Designing an antibody against the iron-sulfur protein Ycf34

The target is bacterial Ycf34, possibly a single domain of it: MCICVDCRWVDRCQAYHAVERQHGVDHLSDVPDFEPRSPRIHVSVMDLPGGGAGIEWDVRACSSFTPDPGRWGRLRPGQAVPD

The starting design is an antibody Fv: VH: QVQLPESGPRLVKPSETLSLTCSVSGESISISRAYWTWIRQHPGKGLEWIGNIDRSGSRTYSPSLKTRLTISIDTSKNQFYLRLNSATAADTAVYYCAREGPNQSSSPRAYLIMDVWGQGTTVTVSS VL: DIVMTQSPLSLPVTPGEPASISCRSSQSEEQEYLWLLLDWYLQKPGQSPQLLIYLFRYRASGVPDRFSGSGSGTYFTLKISRVEAEDVGVYYCMQEFLTPFTFGQGTKVEIK

Predicted complex (target, then binder):
């Protein structure tokens, strides 16, 4: 689970924008303008059924993390928080 | 098969705006989850990623060009565009459009690859 | 910006012999799970770049199995087990971890 969903910067963050891109999730922002410092990203690569490769990103720590619990959910009420 | 011809003026005067069009065929921009990308190659040098845009208009720009750069999309014409203001001789290059899409169509977790490139168009910035 | 450094920049080869190209990322080792998001391209003379390898080790569709990629940490290698004449051109690595995506300088492979 990516910590970014509970970060104040989630809807401006360039690192989370990259997570959205890699996970096929709609972007919260058209032009992310916040550059985080030292995001710690775990990357998992997997073979896909029928060929090709998949990827999972998980931001586990970040020097710019600013707690705002539930922020993602408040930006998208009624939607499930992305994995 | 997806094709991405580039078009636009080949000669641009310094301080004027460089404007290019990428016409997409074989795939609909309004439906595709791809990132529609501009890349350039300077004479005798390597490749430089410029930026991209997705079907919703979400954009990412190279920081070195960001203040002069606009990438836009017209889903009704199935085209995307590059506009680079205040051109200088350093902007002389071959410009490519590219499709960065999932390496497999059925998974949202599929890694994105630049699997389709246009043939490139040369733009010269010269007085 | 992440800087990608290729070596060698020029690689004369004899057909039938192996060839190896390296690519090193300037990315910090703080990301222990790596900079796996490295792709390799070949630009044959007069052509647009074409994808060879993605995620450091996966061959793109239609790419012969004489091409292989490997990597560890910030260091990546493209190998051609037996070079053929059609393999000439400029090889680029590209990191796709963080924007701006950045290419190495290119390695020109040519028949000597």
């Amino acid at each position: 689970m990516c910590i970014c969903v509970d970060c104040r910067w989630v809807d401006r963050c360039q690192a989370y924008h990259a997570v959205e891109r890699q996970h096929g999730v709609d972007h919260l922002s058209d032009v992310p303008d916040f550059e985080p410092r030292s995001p710690r990203i775990h990357v998992s690569v997997m073979d896909l059924p029928g060929g090709g490769a998949g990827i999972e990103w998980d931001v586990r720590a970040c020097s710019s993390f600013t707690p705002d619990p539930g922020r993602w959910g408040r930006l998208r009420p009624g939607q499930a928080v992305p994995d | 098969q997806v094709q991405l011809p580039e078009s636009g003026p080949r000669l641009v005067k310094p301080s004027e705006t460089l404007s290019l069009t990428c016409s997409v065929s074989g795939e609909s921009i309004s439906i595709s989850r791809a990132y529609w990308t501009w890349i350039r190659q300077h004479p005798g040098k390597g490749l430089e990623w410029i930026g991209n845009i997705d079907r919703s208009g979400s954009r990412t720009y190279s920081p070195s060009l960001k203040t002069r750069l606009t990438i836009s999309i017209d889903t009704s014409k199935n085209q995307f565009y590059l506009r680079l203001n205040s051109a200088t001789a350093a902007d002389t290059a071959v410009y490519y459009c590219a499709r960065e899409g999932p390496n497999q169509s059925s998974s949202p977790r599929a890694y994105l690859i630049m699997d389709v490139w246009g043939q490139g168009t040369t733009v010269t910035v010269s007085s | 910006d992440i800087v990608m450094t290729q070596s060698p920049l020029s690689l004369p080869v004899t057909p039938g012999e192996p060839a190896s190209i390296s690519c090193r990322s300037s990315q910090s080792e703080e990301q222990e799970y790596l900079w796996l998001l490295l792709d390799w391209y070949l630009q044959k003379p007069g052509q647009s770049p074409q994808l060879l390898i993605y995620l450091f080790r996966y061959r793109a569709s239609g790419v012969p199995d004489r091409f292989s990629g490997s990597g560890s940490g910030t260091y990546f290698t493209l190998k051609i087990s037996r070079v053929e004449a059609e393999d000439v051109g400029v090889y680029y690595c590209m990191q796709e971890f963080l924007t701006p995506f950045t290419f190495g300088q290119g390695t020109k492979v040519e028949i000597k």

All structures and binding changes described here are computed, and none is measured. HC and LC mark the antibody's heavy and light chains, each numbered sequentially; residues without a chain label belong to the target.

The antibody starts out spanning a helix, a loop and a set of strands. On the helix, R21 forms salt bridges with HC E100 and LC E96 and lies against HC Y35, HC L112 and LC F101. CDR-H2 meets the loop around H27 and D30. CDR-H3 makes backbone hydrogen bonds to A53 and I55, while the light chain covers I41, V45 and W57 on the strands. This design is the first template, and each variant is compared with the template current at the time.

1. What happens with HC R33K in CDR-H1 and HC D54Y in CDR-H2? Result: the variant ranks better and becomes the template. HC K33 hydrogen-bonds to the G24 backbone, where arginine had no stable contact. The aspartate only grazed H27, but HC Y54 rests against D26 and H27 and hydrogen-bonds to D26, which also gains a salt bridge from HC R55. Exchanging an acid for an aromatic ring plausibly suits this acidic loop, though either replacement may contribute.

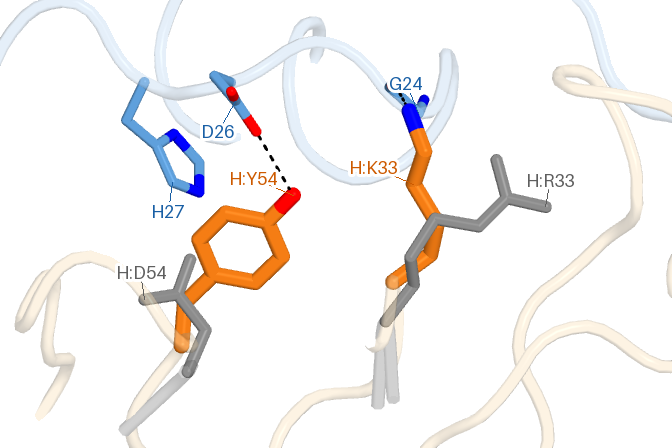
HC D54Y and R33K beside G24, D26 and H27, with old side chains gray, new ones orange and target residues blue. These views use one predicted model apiece and draw its polar contacts as dashes; only those that persist from model to model count as bonds in the text.

2. How do HC N103S and Y111R, both in CDR-H3, fare? Result: predicted affinity decreases sharply, and the template stands. HC S103 keeps the hydrogen bond to the A53 backbone. HC R111 retains the tyrosine's contacts with A53 and I55 and adds a bond to Q22, but brings positive charge close to R21. Repulsion may contribute, as may HC Q104 losing its hold on L48 and P49.

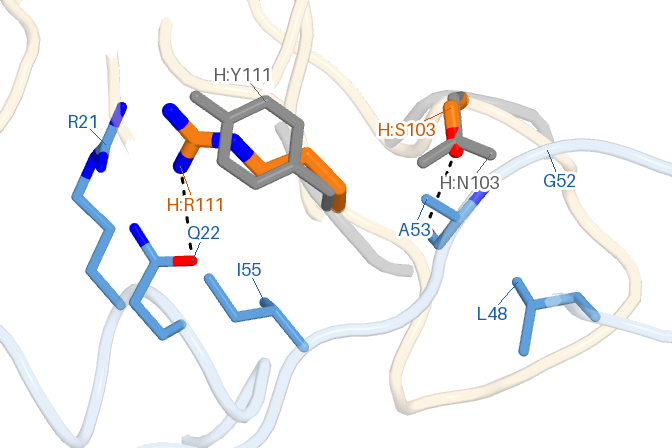
HC Y111R and N103S with R21, Q22, A53 and I55.

3. What about LC Y54I and L55R in CDR-L2? Result: the pair ranks far worse and is dropped. The light contact of LC Y54 with G52 and A53 disappears, and LC R55 lies against I55, whereas leucine covered V45. CDR-H3 also loses contacts with A53, L48 and P49. A charged side chain is probably a poor substitute on this nonpolar surface.

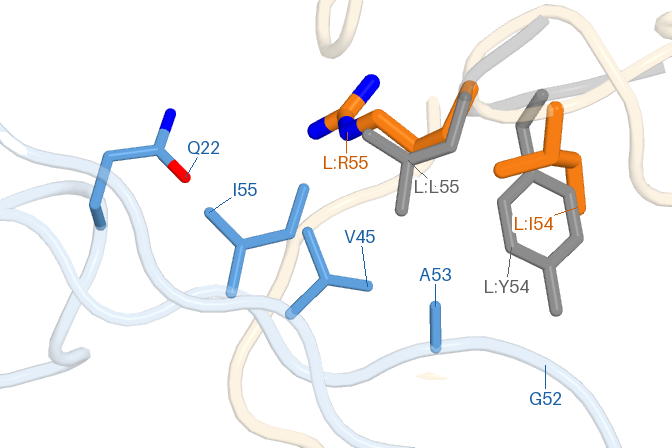
LC L55R and Y54I with V45, G52, A53 and I55.

4. Does combining HC Q104N in CDR-H3 with LC F101Y in CDR-L3 change the ranking? Result: the pair is predicted to be harmless but no improvement, so the template stays. The shorter HC N104 still reaches L48 and the G51 backbone but gives up the bond to P49. LC Y101 keeps the ring against R21 and adds a hydrogen bond to it. Small gains and losses may cancel.

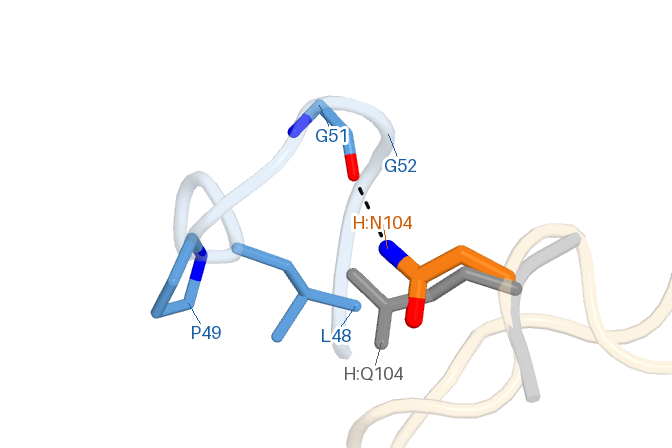
HC Q104N with L48, P49 and G51.

5. What follows from HC Y35W in CDR-H1 and HC S58T in CDR-H2? Result: the variant underperforms in silico and is set aside. HC W35 still touches R21 and H27, but its hydrogen bond moves from H27 to the R21 backbone. HC T58 trades serine's contacts with H17 and D30 for D26 and the H27 backbone. The added bulk seems to disturb the fit, since HC K33 loses G24 and HC Y54 loses D26.

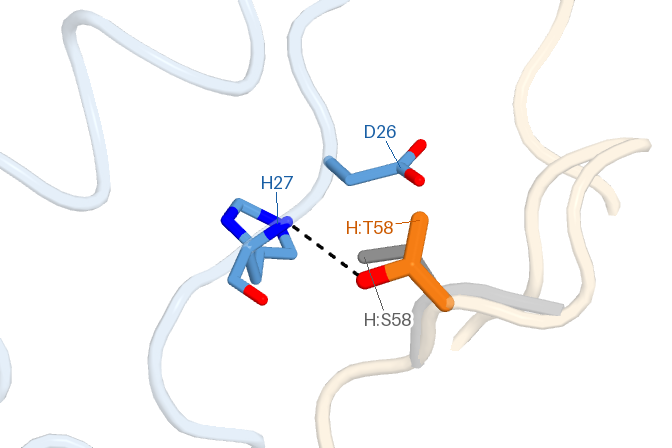
HC S58T near D26 and H27, with the old binder laid onto the new pose.

6. What is the effect of LC Y33E in CDR-L1 with the framework replacements LC L37V and Y58D? Result: the variant ranks about level with the template, which is kept. LC E33 stays on H42 and exchanges V43 for I41, bonding to its backbone. LC V37 only brushes I55 and W57, which leucine covered along with V43. LC D58 gives up tyrosine's packing on V45 and A53 and its hydrogen bond to D47. The contacts do not explain why these losses cost so little.

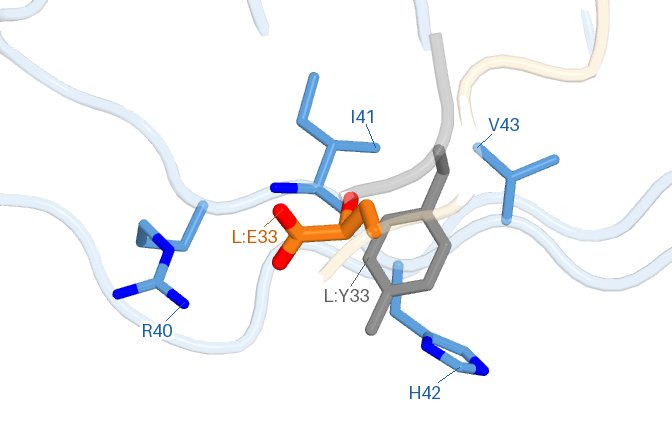
LC Y33E with I41, H42 and V43.

7. And if LC Y58D is paired with HC Y35I? Result: this combination is inferior by the score and is not kept. LC D58 again only grazes A53. HC I35 scarcely reaches R21 and loses H27, while HC K33 and HC Y54 let go of G24 and D26. Because LC Y58D was tolerated in variant 6, losing the HC Y35 ring and hydroxyl is the likelier cause.

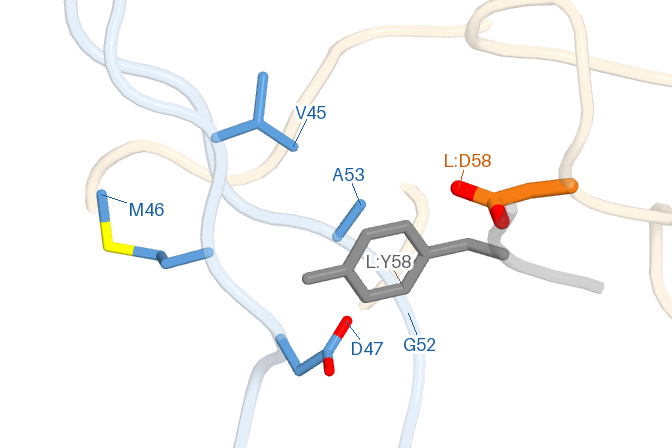
LC Y58D with V45, D47 and A53.

8. How does the design respond to HC S56K and S58A in CDR-H2 plus HC P108H in CDR-H3? Result: predicted affinity increases, and all three enter the template. HC S56 hardly touched D30, whereas HC K56 lies along D26 and forms a salt bridge with it. HC A58 gives up the H17 bond but still fits against H27 and D30. HC H108, like proline, merely skims Q22 to G24. The new charge pair is the most evident explanation, although it is not tested alone.

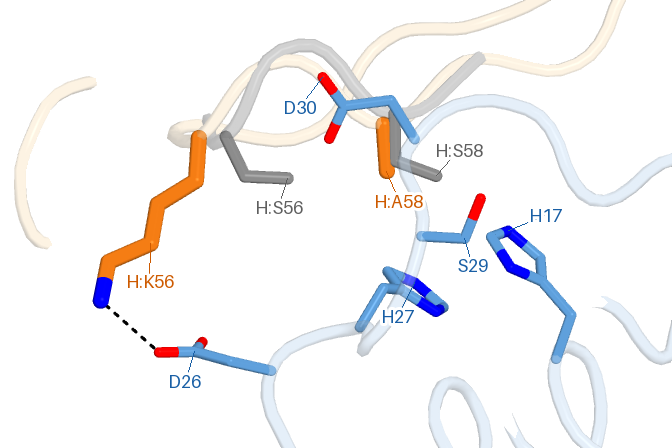
HC S58A and S56K with H17, D26, H27 and D30.

9. What comes of HC Y111F together with LC Y58E and, in CDR-L3, LC F97P? Result: the variant ranks much worse, leaving the template unchanged. HC F111 stays on I55 but loses the backbone pairing with A53. LC E58 keeps A53, loses V45 and D47, and puts an acid where tyrosine bonded to an acid. LC P97 still touches W57, but LC Y33 and LC L36 leave V43. The damage appears spread across the strands.

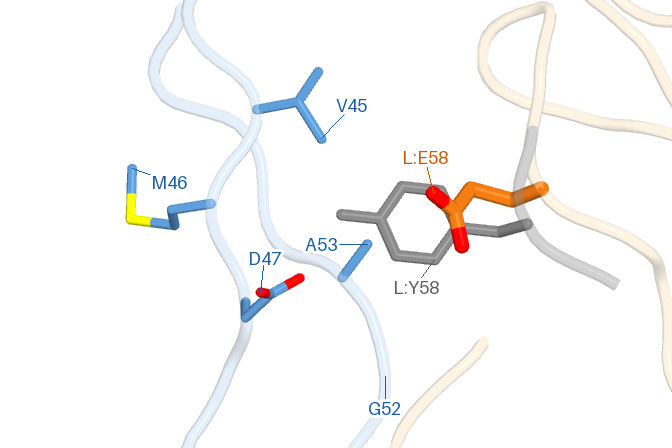
LC Y58E with V45, D47 and A53.

10. Where do HC Y54D, K56N and H108P lead? Result: they are predicted to be very harmful and are discarded. HC D54 loses the tyrosine's grip on D26 and barely reaches H27. HC N56 offers D26 a neutral hydrogen bond in place of a salt bridge, and HC P108 remains as peripheral as histidine. This supports the idea that the loop favors an aromatic ring and positive charge.

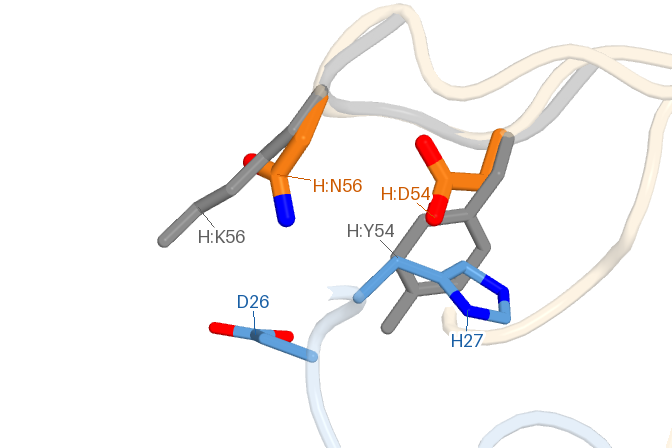
HC K56N and Y54D with D26 and H27.

11. What does HC Y54H do alongside LC Y54I? Result: the variant underperforms by a wide margin and is not adopted. Neither new side chain holds a lasting contact, so the tyrosine contacts with D26 and H27, and the faint ones with G52 and A53, are gone. HC K33 and HC R55 also lose their bonds to the loop. Histidine may be too short, but LC Y54I also accompanied the large drop in variant 3 and could share the blame.

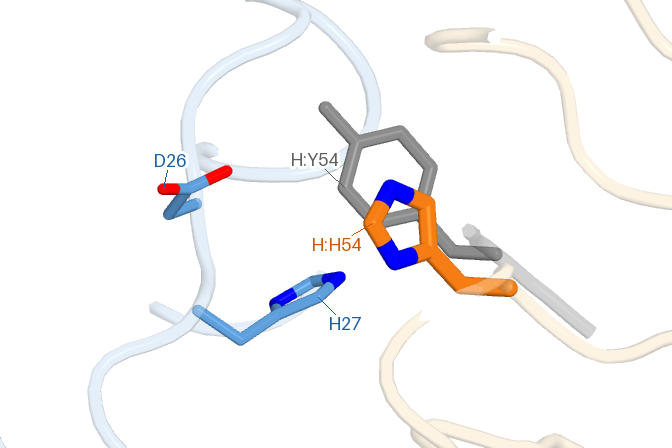
HC Y54H with D26 and H27.

12. How do HC Y54N and A58Q compare with the template? Result: they rank worse and go no further. HC N54 loses D26 and only brushes H27. HC Q58 keeps alanine's packing and bonds to the H27 backbone, yet HC R59 loses its backbone pairing with D30. The bonds from HC K33 and HC R55 vanish again, suggesting that the tyrosine helps hold its neighbors against the loop.

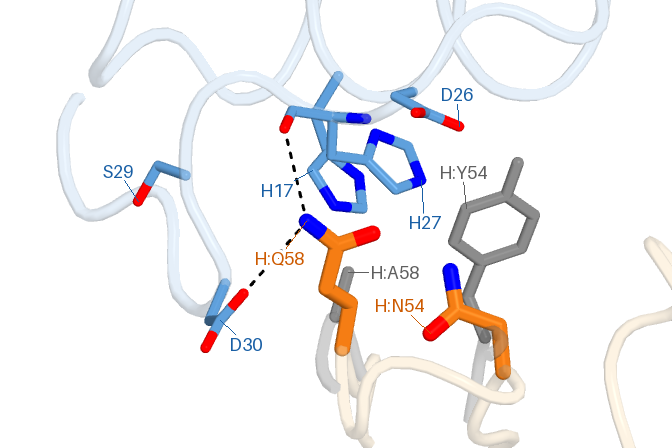
HC A58Q and Y54N with D26, H27 and D30.

13. What happens with HC L112V in CDR-H3 and LC L36P in the framework? Result: predicted affinity decreases greatly, so the template is retained. HC V112 touches R21 as leucine did, but LC P36 leaves V43 and V45, and CDR-H3 contacts rearrange. Proline removes a nonpolar arm and restricts the backbone, either of which could hurt here.

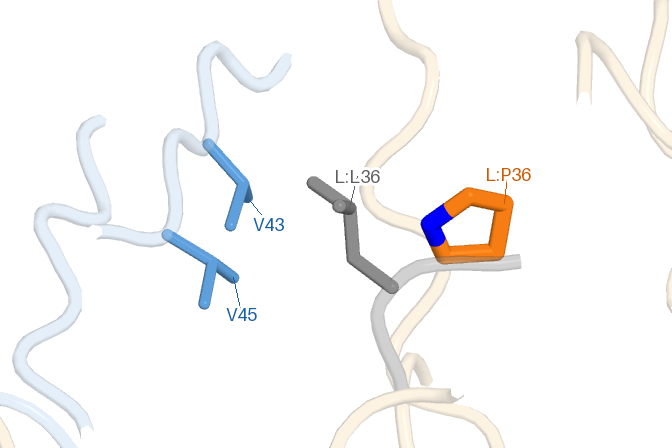
LC L36P with V43 and V45.

14. What about HC Y54K and K56R with LC L55F? Result: the variant is far inferior by the score and is dropped. The template has HC Y54 and HC K56 on D26 and LC L55 on V45, but the variant yields no reliable binding arrangement, so its contacts cannot be interpreted. More positive charge near D26 is evidently no guarantee of improvement.

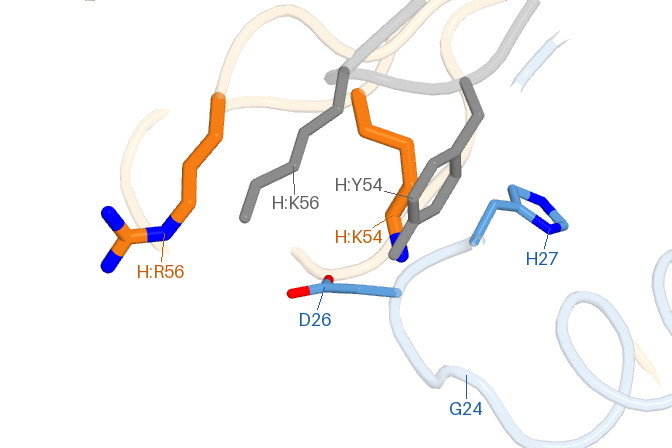
HC Y54K and K56R with G24, D26 and H27.

15. How do HC A110Y in CDR-H3 and LC F97Y fare? Result: the pair is predicted to be harmful, and the template stays. HC A110 sat lightly by L48, A53 and G54, whereas HC Y110 lies against G24. Nearby CDR-H3 residues lose contacts with L48, G51 and A53, perhaps displaced by the large ring. LC Y97 only skims W57, which phenylalanine covered.

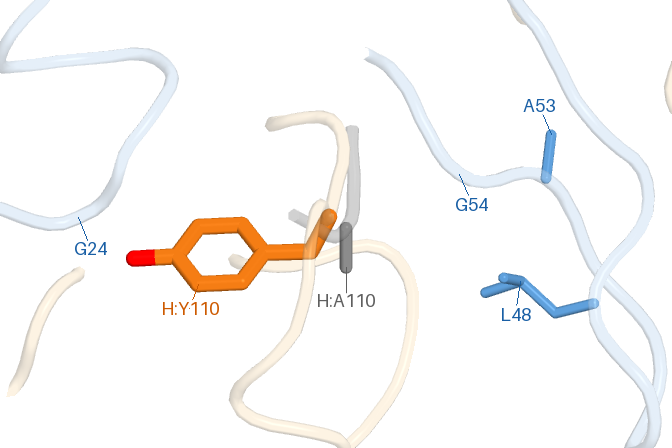
HC A110Y with G24, L48, A53 and G54.

16. What follows from HC L112Y with LC E30N in CDR-L1? Result: the variant outperforms the template in silico and takes its place. HC Y112 keeps leucine's packing on R21 and adds a hydrogen bond to its backbone. LC N30 settles against R40, where glutamate had no steady contact. HC A110 gains a backbone pairing with Q22 and LC F56 reaches V45, though HC N103 and HC Q104 lose contacts. A firmer hold on the helix may explain the gain, but the two replacements are not separated.

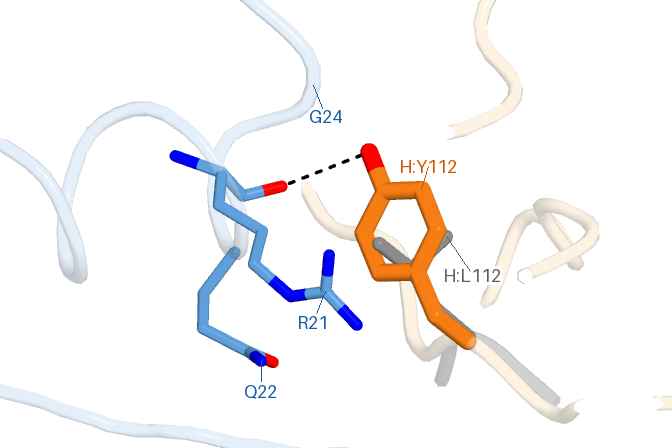
HC L112Y with R21, Q22 and G24.

17. What is the effect of HC H108Y with LC Y58I and, in CDR-L3, LC L98S? Result: the variant ranks worse and is not carried forward. HC Y108 moves from histidine's place at the edge of Q22 and H23 onto M46 and G54. LC I58 keeps only A53, losing V45 and D47, and LC S98 abandons W57. Thinner cover on the strands probably outweighs the new contacts.

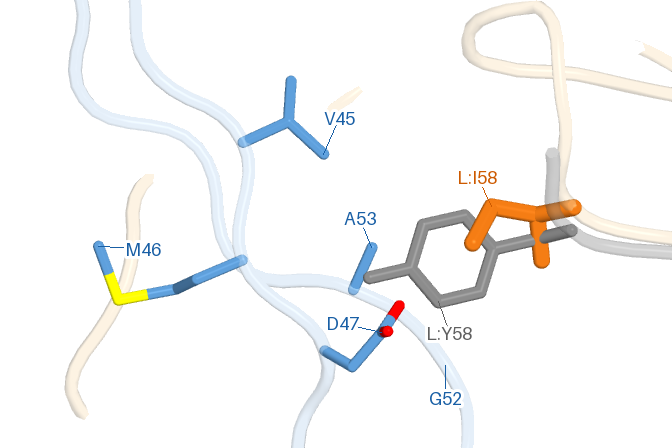
LC Y58I with V45, D47 and A53.

The best design overall is variant 16, carrying HC R33K, D54Y, S56K, S58A, P108H and L112Y, and LC E30N. It ranks far better than the start, and its interface is modelled with confidence: VH: QVQLPESGPRLVKPSETLSLTCSVSGESISISKAYWTWIRQHPGKGLEWIGNIYRKGARTYSPSLKTRLTISIDTSKNQFYLRLNSATAADTAVYYCAREGPNQSSSHRAYYIMDVWGQGTTVTVSS VL: DIVMTQSPLSLPVTPGEPASISCRSSQSENQEYLWLLLDWYLQKPGQSPQLLIYLFRYRASGVPDRFSGSGSGTYFTLKISRVEAEDVGVYYCMQEFLTPFTFGQGTKVEIK

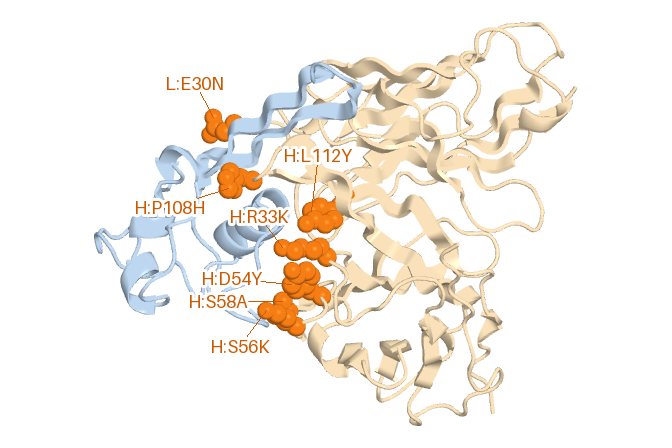
The final complex, with the target pale blue, the binder pale orange and side chains that differ from the start as orange spheres.

What does this target want from a binder? At the loop around D26, the predictions favor tyrosine at HC 54, supported by the positive side chains HC K33, R55 and K56, with a small residue at HC 58. At R21 they favor a salt bridge from HC E100, surrounded by the aromatic HC Y35, HC Y112 and LC F101. On the strands they favor nonpolar cover: HC Y111 on A53 and I55, LC L36 and L55 on V45, and LC F97 and L98 on W57. LC Y58 adds a bond to D47, although one variant loses it without apparent cost.

The predictions argue against replacing either HC Y35 or HC Y54, placing positive charge close to R21, adding bulk at HC 58 or HC 110, and putting proline at LC 36 or arginine at LC 55. Since every variant combines replacements, these preferences are inferences, firmest where a pattern repeats, as at HC 54.